Q: The target is a phage major tail protein of the TP901-1 family, from Negativicutes: MKMADKVRAKLAAVHTKLEGKYVLIYLNFGEGATETTPKWAMIGGQKSGDLDLSADSIDASDKTSGGWGEKYPGIKSSELSVEGNIVGGDEAYQALRDAFNAGEPVDICRYDSKNKTADRNWYSITELSDETPHDDIATFSLKLEGIGAPKYYEKLTSVDSVGTTAAASTTTTGTGK

The starting minibinder is: SEEEEKEERIRSLRRDIKELERMIEETEEDIEILREAIEEGGSDNEELQDEIDYLKLYKANYIRMLASVKRQLKRAQQ

Backbone model:
Amino acid sequence: MKMADKVRAKLAAVHTKLEGKYVLIYLNFGEGATETTPKWAMIGGQKSGDLDLSADSIDASDKTSGGWGEKYPGIKSSELSVEGNIVGGDEAYQALRDAFNAGEPVDICRYDSKNKTADRNWYSITELSDETPHDDIATFSLKLEGIGAPKYYEKLTSVDSVGTTAAASTTTTGTGK
Amino acid sequence: SEEEEKEERIRSLRRDIKELERMIEETEEDIEILREAIEEGGSDNEELQDEIDYLKLYKANYIRMLASVKRQLKRAQQ
């Protein structure tokens, strides 16, 4: 509540550093993993995991108003950037490489361990690079573009609660069968 | 040769084990430093506890990976 109600979303509001520190990126990968019964595996030693949400403008300005015109929200998109260290034996990182090589989308959640919230989406991997310097830790850089709208979760007890049907069933209170 | 490839894989797995053990130790040291800071402050510091909880997630992940690599090494030596 202490953020000003009428504060414009400037760069400072977009880059809340303390909030971003506790966000961890998980891949849905593991024994028996499915979209409805996810198995969340953390990707290596992450240094950052930033989600950028945007909407494309429907651009008519240069053709109708000399650079000043009506902009309408167009197709929405999301981009997730992850950087960190590669640890040997990181099965989740290997699964990402396999998906990238196969051109397959990946199911990712960003879990905020401080606020107990998450967002989840399918992503296309648009960039995956790594570097293994002699006598130093191997690093990776990962860029992902979201497929469709993210799903949001609150009041989580753990990352394992993200995307389970138990959370959805509690809102119905019906006699499920 | 197949024997050279097997030996290289064993060396790589052993290197991975040492790296994971180092990462676990560093994480444990960081957690202990934060615990000591909480005790020295004489108060329940929510920010420091949040940091500890965060590091515990990393530690749990490294332990899981270490177990996996140890199983791979055992299999490679057979």
């Amino acid at each position: 509540m202490k953020m000003a109600d009428k504060v414009r979303a400037k760069l400072a509001a977009v880059h809340t550093k303390l909030e971003g520190k506790y966000v961890l990126i998980y891949l849905n990968f593991g024994e028996g993993a499915t979209e409805t019964t996810p198995k969340w595996a953390m990707i290596g030693g992450q240094k950052s995991g930033d989600l950028d949400l945007s909407a494309d403008s429907i651009d008519a300005s240069d053709k109708t108003s000399g650079g000043w015109g009506e902009k309408y929200p167009g197709i929405k998109s999301s981009e997730l950037s992850v950087e960190g260290n590669i640890v040997g034996g990181d099965e989740a990182y290997q699964a990402l490489r396999d998906a990238f090589n196969a051109g397959e989308p990946v199911d990712i959640c960003r879990y905020d361990s401080k606020n107990k919230t998450a967002d989840r989406n399918w992503y296309s991997i648009t960039e995956l690079s790594d570097e293994t310097p002699h006598d130093d830790i191997a690093t990776f850089s990962l860029k992902l573009e979201g497929i469709g709208a993210p799903k949001y979760y609150e009041k989580l007890t753990s990352v394992d609660s993200v995307g389970t049907t138990a959370a959805a069933s509690t809102t119905t209170t019906g006699t499920g069968k | 040769s197949e024997e050279e490839e097997k030996e290289e894989r064993i060396r790589s797995l052993r290197r991975d084990i040492k790296e994971l053990e180092r990462m676990i130790e560093e994480t444990e040291e960081d957690i202990e430093i934060l615990r000591e800071a909480i005790e020295e402050g004489g108060s329940d510091n929510e920010e420091l506890q949040d940091e500890i909880d965060y590091l515990k997630l990393y530690k749990a992940n490294y332990i899981r990976m270490l177990a996996s690599v140890k199983r791979q090494l055992k299999r490679a030596q057979q």

A: All structures and outcomes here are predictions, with no measured affinity behind them.

Q: Does Tyr54Asp + Asn61Lys + Gln72Arg cost us anything in binding?

A: Yes, predicted binding falls sharply, and no reliable pose emerges. In the binder's second helix, Tyr54 originally lies against target Tyr22 and Leu24, Asn61 rests on target Met42, and Gln72 grazes target Glu91. Putting charges against hydrophobic surface may hurt, but the three effects cannot be separated.

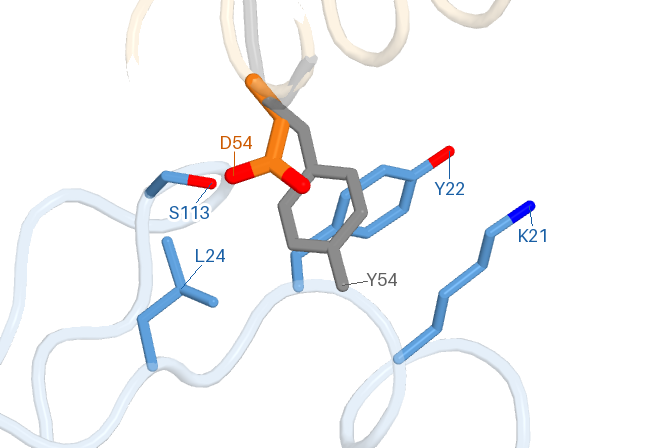
Tyr54Asp laid onto the earlier pose near target Tyr22 and Leu24, with the old side chain gray, the new one orange and target residues blue. The close-ups each come from a single predicted structure, whose polar contacts are dashed; the discussion ignores those that don't recur across predictions.

Q: Where does Asp16Glu + Leu20Phe + Leu57Ala stand relative to the running best?

A: Behind it in the predictions, with no dependable pose. In the starting design, first-helix Asp16 and Leu20 touch the target's loop at Gly88 and Val87, while Leu57 covers target Leu24. Both patches are altered, so the cause is unclear.

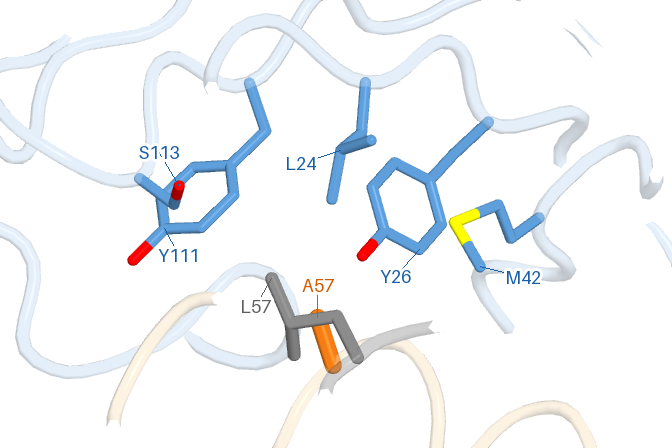
Leu57Ala near target Leu24, Tyr26 and Met42.

Q: How would binding shift with Glu51Ala + Leu57Ala + Tyr58Ile?

A: It would probably stay about the same. Ala51 gives up a salt bridge to target Lys21 and a hydrogen bond to Tyr22, and Ala57 only brushes target Leu24. Ile58 meets target Met42 and Gln46 but loses tyrosine's contact with Leu24 and backbone hydrogen bond to Gln46. The binder repositions against target Val7, Leu11 and Leu18, which may compensate.

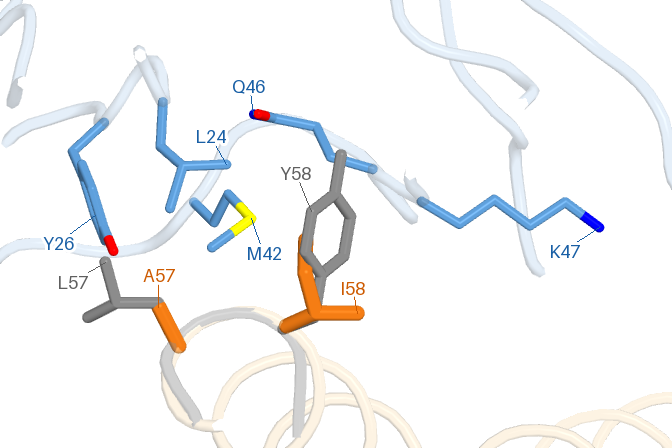
Tyr58Ile and Leu57Ala near target Leu24, Met42 and Gln46, with the old binder laid onto the new pose.

Q: Does Arg15His make the binder stick better?

A: No, predicted binding stays roughly where it was. Neither side chain makes a lasting target contact from this first-helix position, although binder Tyr58 slips off target Met42.

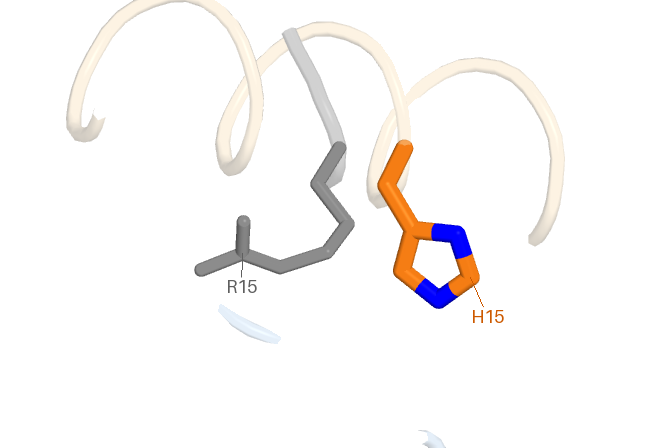
Arg15His, with no target residue close enough to draw.

Q: Would Arg64Val make binding worse or better?

A: Much worse, by prediction, with no trustworthy pose. Binder Arg64, in the second helix, only skims target Met42, so its contacts do not explain the drop.

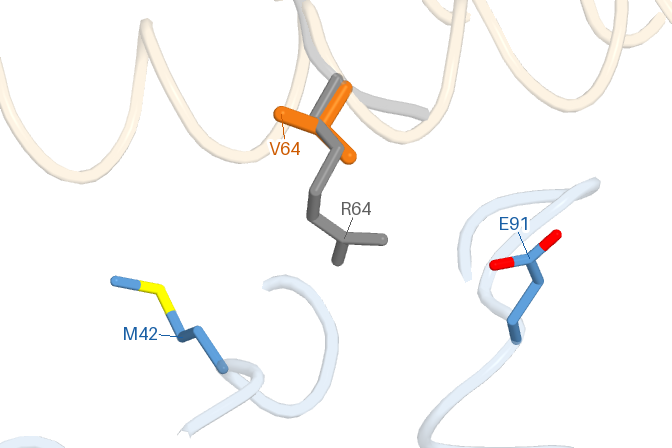
Arg64Val laid onto the earlier pose near target Met42 and Glu91.

Q: What is the expected effect of Arg64Asn?

A: Essentially none is expected. Asparagine makes no stable target contact, so arginine itself seems dispensable. Valine's trouble may lie in its branched, nonpolar shape within this helix.

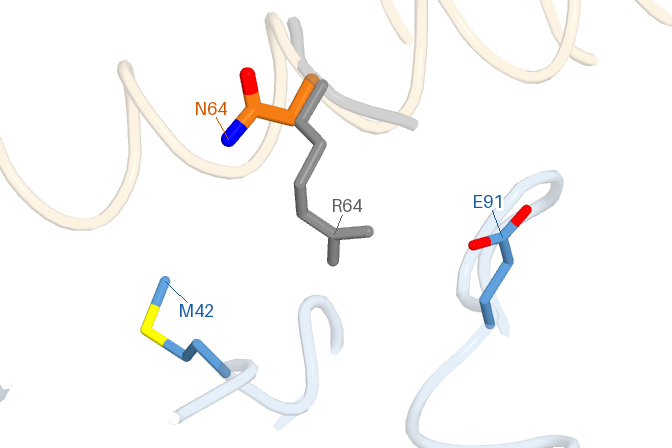
Arg64Asn near target Met42 and Glu91.

Q: Does Leu20Tyr cost us any binding?

A: No, it gains predicted binding and becomes the running best. Leucine rests on target Val87, whereas tyrosine hydrogen-bonds to the backbone of target Gly88. Its longer reach and hydroxyl plausibly suit this exposed loop. The gain comes despite binder Tyr58 losing its bond to target Gln46 and binder Met65 leaving target Val87.

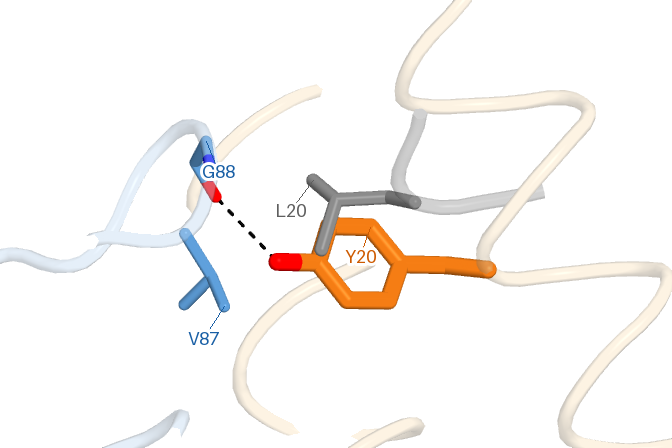
Leu20Tyr beside target Val87 and Gly88.

Q: Where does Leu57Trp + Ser68Asn + Val69Ser stand against the running best?

A: Far behind, as modelled. Trp57 keeps target Leu24 but trades Tyr111 for Tyr26. Asn68 loses serine's hydrogen bond to target Glu91, and position 69 remains marginal beside target Gly88. The pose moves, breaking binder Tyr20's hydrogen bond and pulling binder Asp50 off target Tyr22 and Lys114. Tryptophan's bulk could be responsible, but it is not isolated.

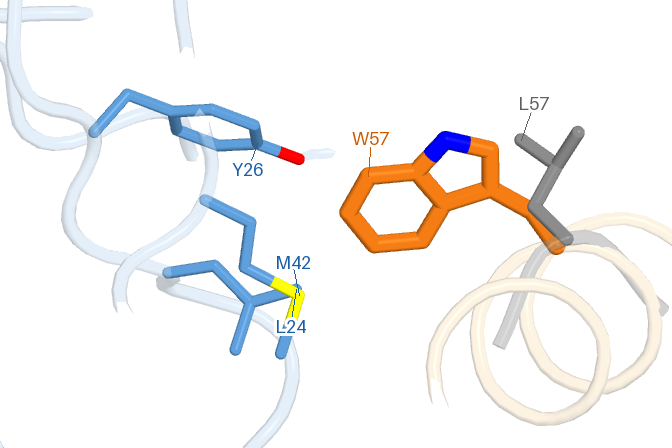
Leu57Trp near target Leu24, Tyr26 and Met42, with the old binder laid onto the new pose.

Q: How would binding shift with Leu57Glu?

A: It would likely weaken greatly. Leucine covers target Leu24 and Tyr111; glutamate keeps only Tyr111, and neighbouring binder Tyr58 loses target Leu24 and Met42. Since a variant with alanine here holds level, charge on this hydrophobic strand surface is probably the problem.

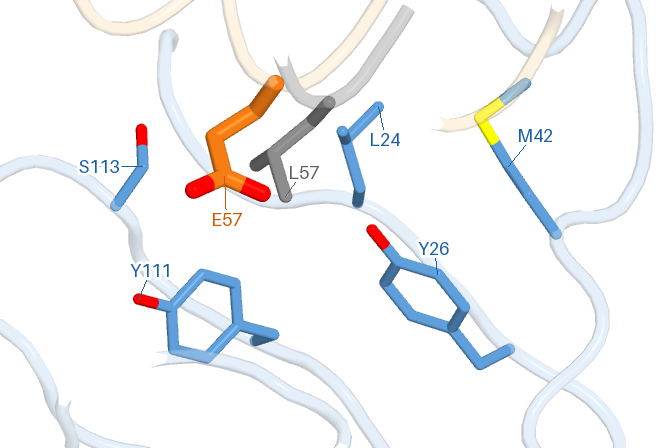
Leu57Glu among target Leu24, Tyr26 and Tyr111.

Q: Does Ser68Arg make the binder stick better?

A: No, it worsens predicted binding. Serine hydrogen-bonds to target Glu91, while arginine lies against that residue without a salt bridge and bonds to the backbone of target Phe29. Binder Tyr20 loses its bond to target Gly88, suggesting that the long side chain disturbs the nearby fit.

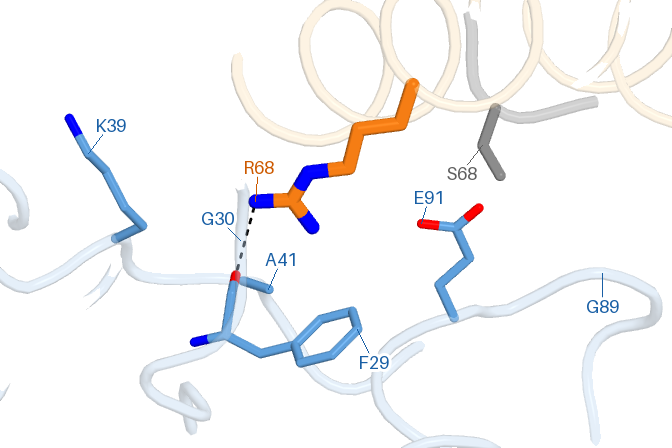
Ser68Arg near target Phe29 and Glu91.

Q: Would Glu8Arg + Asp16Ala + Tyr58His make binding worse or better?

A: Better, in the predictions, and this becomes the running best. Position 8 stays clear of the target. Ala16 touches the target's Gly88 loop more lightly than aspartate, and His58 touches target Leu24 and Met42 more lightly than tyrosine.

New contacts appear elsewhere: binder Arg15 forms a salt bridge with target Asp136, and binder Gln72 bonds to the backbone of target Gly89. Binder Tyr20 exchanges its hydrogen bond for packing on target Val87. Less negative charge on the first helix may ease its approach to the acidic loop holding target Asp136, though no single substitution can be credited.

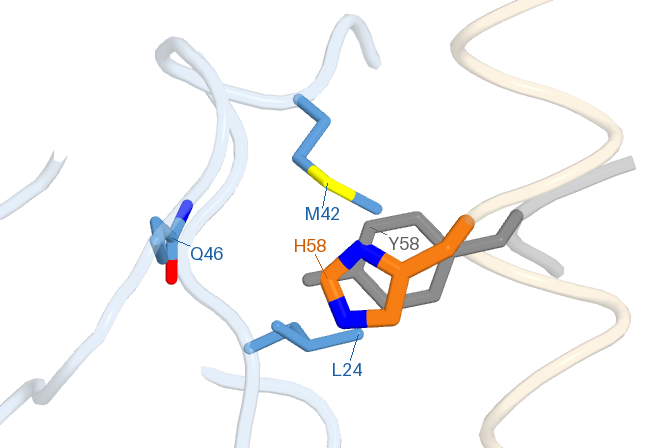
Tyr58His near target Leu24, Met42 and Gln46.

Q: What is the expected effect of Met65Arg?

A: It is expected to diminish binding greatly. Methionine rests against target Asp90; arginine forms a salt bridge with it and bonds to the backbone of target Met42, while binder Asp50 leaves target Tyr22. The new bonds may not repay the cost of stripping water from a charged group.

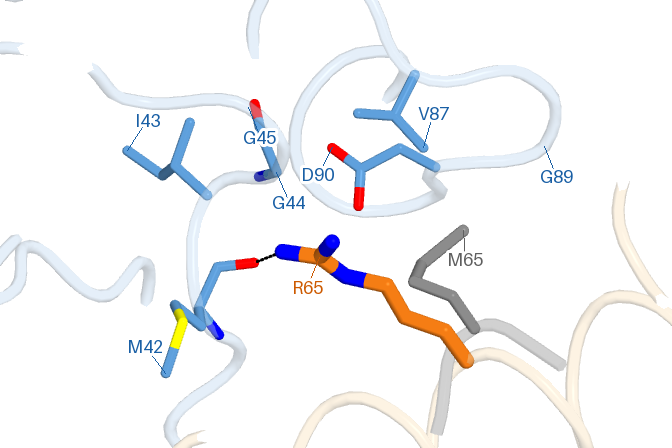
Met65Arg near target Met42 and Asp90.

Q: Does Tyr20His cost us any binding?

A: Yes, predicted binding drops. Tyrosine sits against target Val87, but histidine only grazes Val87 and Gly88, and binder Arg15 loses its salt bridge to target Asp136. The smaller, more polar ring probably covers the loop less well.

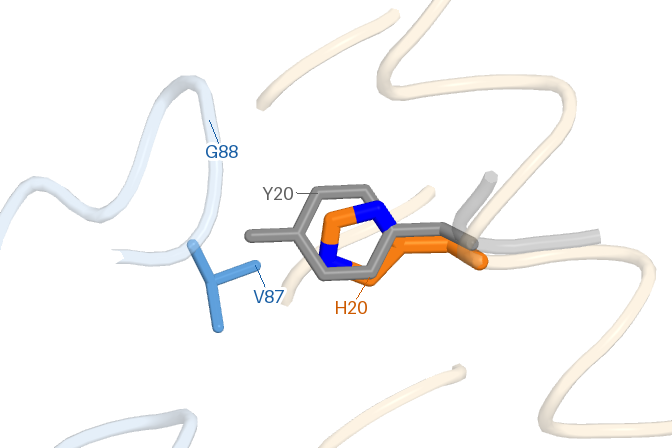
Tyr20His beside target Val87 and Gly88.

Q: Where does Asn61Tyr stand against the running best?

A: Behind it, as computed. Tyrosine keeps asparagine's contact with target Met42 and adds Gly44, but the binder moves. Despite new salt bridges to target Asp90 and Glu91, binder Arg15, Tyr20 and Ser68 lose target Asp136, Val87 and Glu91, respectively. The ring may be too large for the original arrangement.

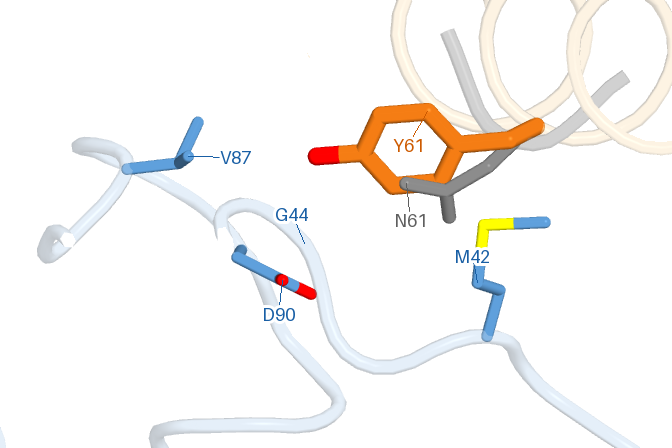
Asn61Tyr near target Met42 and Gly44.

Q: How would binding shift with Glu47Phe + Asp50Gly + Val69Ile?

A: It would likely weaken sharply, leaving no credible pose. In the running best, Asp50 lies against target Tyr22 and Lys114, while Glu47 just reaches target Tyr22 and Val69 skims target Gly88 and Gly89. Glycine removes a contacting side chain and may loosen the helix, but its share is unknown.

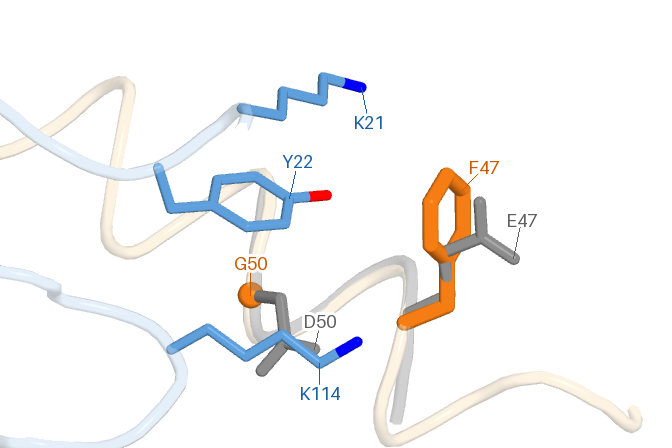
Asp50Gly and Glu47Phe laid onto the earlier pose near target Lys21, Tyr22 and Lys114.

Q: Does Ser12Ile + Tyr54Val + Met65Lys make the binder stick better?

A: No, predicted binding is far worse. Ile12 swaps a hydrogen bond to target Asp136 for contact with Gly88. Val54 keeps target Tyr22 but loses Leu24, and Lys65 bonds to target Asp90 and the Met42 backbone, much as arginine does. The pose shifts, and salt bridges to target Asp136 and Lys116 disappear. Losing the ring at 54 and adding charge at 65 are both plausible causes.

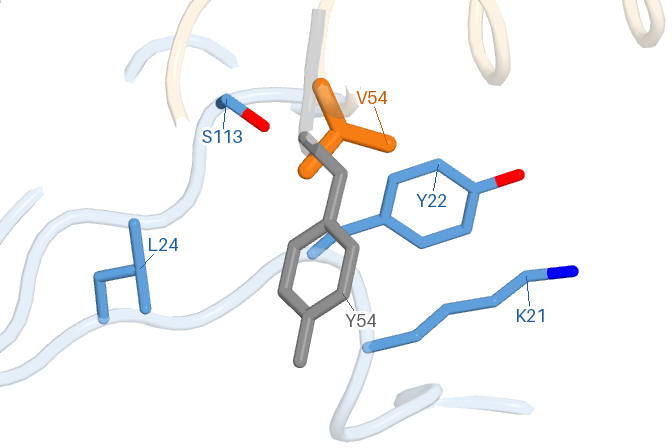
Tyr54Val near target Tyr22 and Leu24.

Q: Would Glu19Gln + Glu51Tyr + Val69Ile make binding worse or better?

A: Worse, according to the predictions. Gln19 keeps glutamate's contact with target Ile137, and Ile69 now reaches target Val87. Tyr51 gives up the salt bridge to target Lys21 and hydrogen bond to Tyr22, instead lying against target His15, Leu18 and Tyr22 in a shifted pose. Those lost bonds may contribute, though a variant with Ala51 holds level without them.

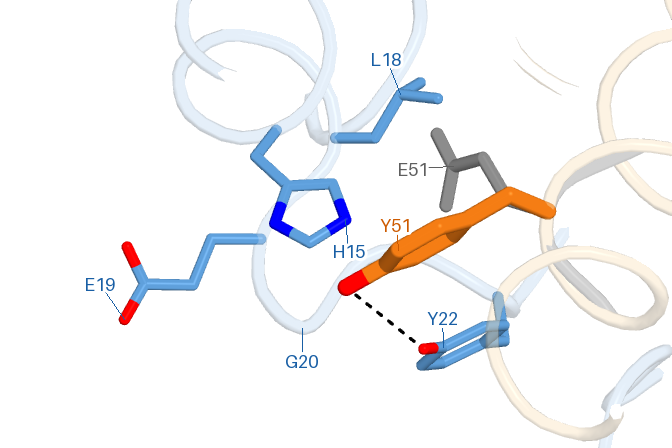
Glu51Tyr near target His15, Leu18 and Tyr22, with the old binder laid onto the new pose.

Q: What is the expected effect of Ser12Thr + Glu19Tyr + Ile24Val?

A: It is expected to enhance binding, making this the running best. Thr12 trades serine's bond to target Asp136 for contact with Gly88, and position 24 stays off the target. Tyr19 spans target Val87 and Ile137, where glutamate meets only Ile137. Binder Arg15 now pairs with target Asp135 and binder Ala16 settles on target Val87, although binder Ser68 loses its bond to target Glu91. An aromatic ring suits two hydrophobic neighbours, but its contribution is not isolated.

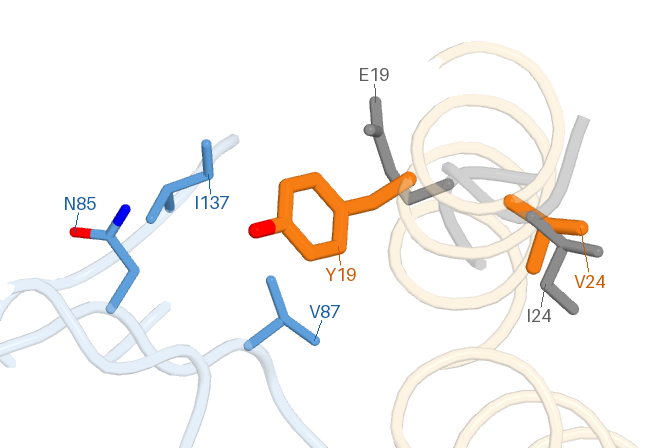
Glu19Tyr and Ile24Val, with target Asn85, Val87 and Ile137.

Q: Which design is best overall?

A: That last variant, which has a confidently modelled interface and is predicted to bind far better than the start. It carries Glu8Arg + Ser12Thr + Asp16Ala + Glu19Tyr + Leu20Tyr + Ile24Val + Tyr58His: SEEEEKERRIRTLRRAIKYYERMVEETEEDIEILREAIEEGGSDNEELQDEIDYLKLHKANYIRMLASVKRQLKRAQQ

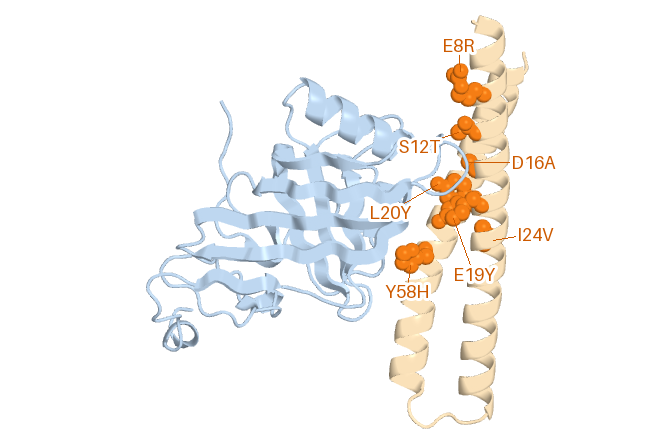
The final complex, with the target pale blue, the binder pale orange and side chains that differ from the start as orange spheres.

Q: What does this target want from a binder?

A: On the binder's first helix, the predictions favor tyrosines at 19 and 20 over target Val87 and Ile137, small residues at 12 and 16, and Arg15 near the acidic loop. Only Tyr20's benefit is shown by itself.

On the second helix, they favor Tyr54, Leu57 and His58 over target Tyr22, Leu24 and Tyr111, compact Asn61 on target Met42, and uncharged Met65 against target Asp90. Around these, binder Asp50, Glu51 and Asp53 meet target Lys114, Lys21 and Lys116, while binder Gln72 bonds to target Gly89.

They disfavor glutamate at binder position 57, positive charge at 65, tyrosine at 61, arginine at 68, valine at 64 and histidine at 20. Extra salt bridges alone do not ensure better predicted binding.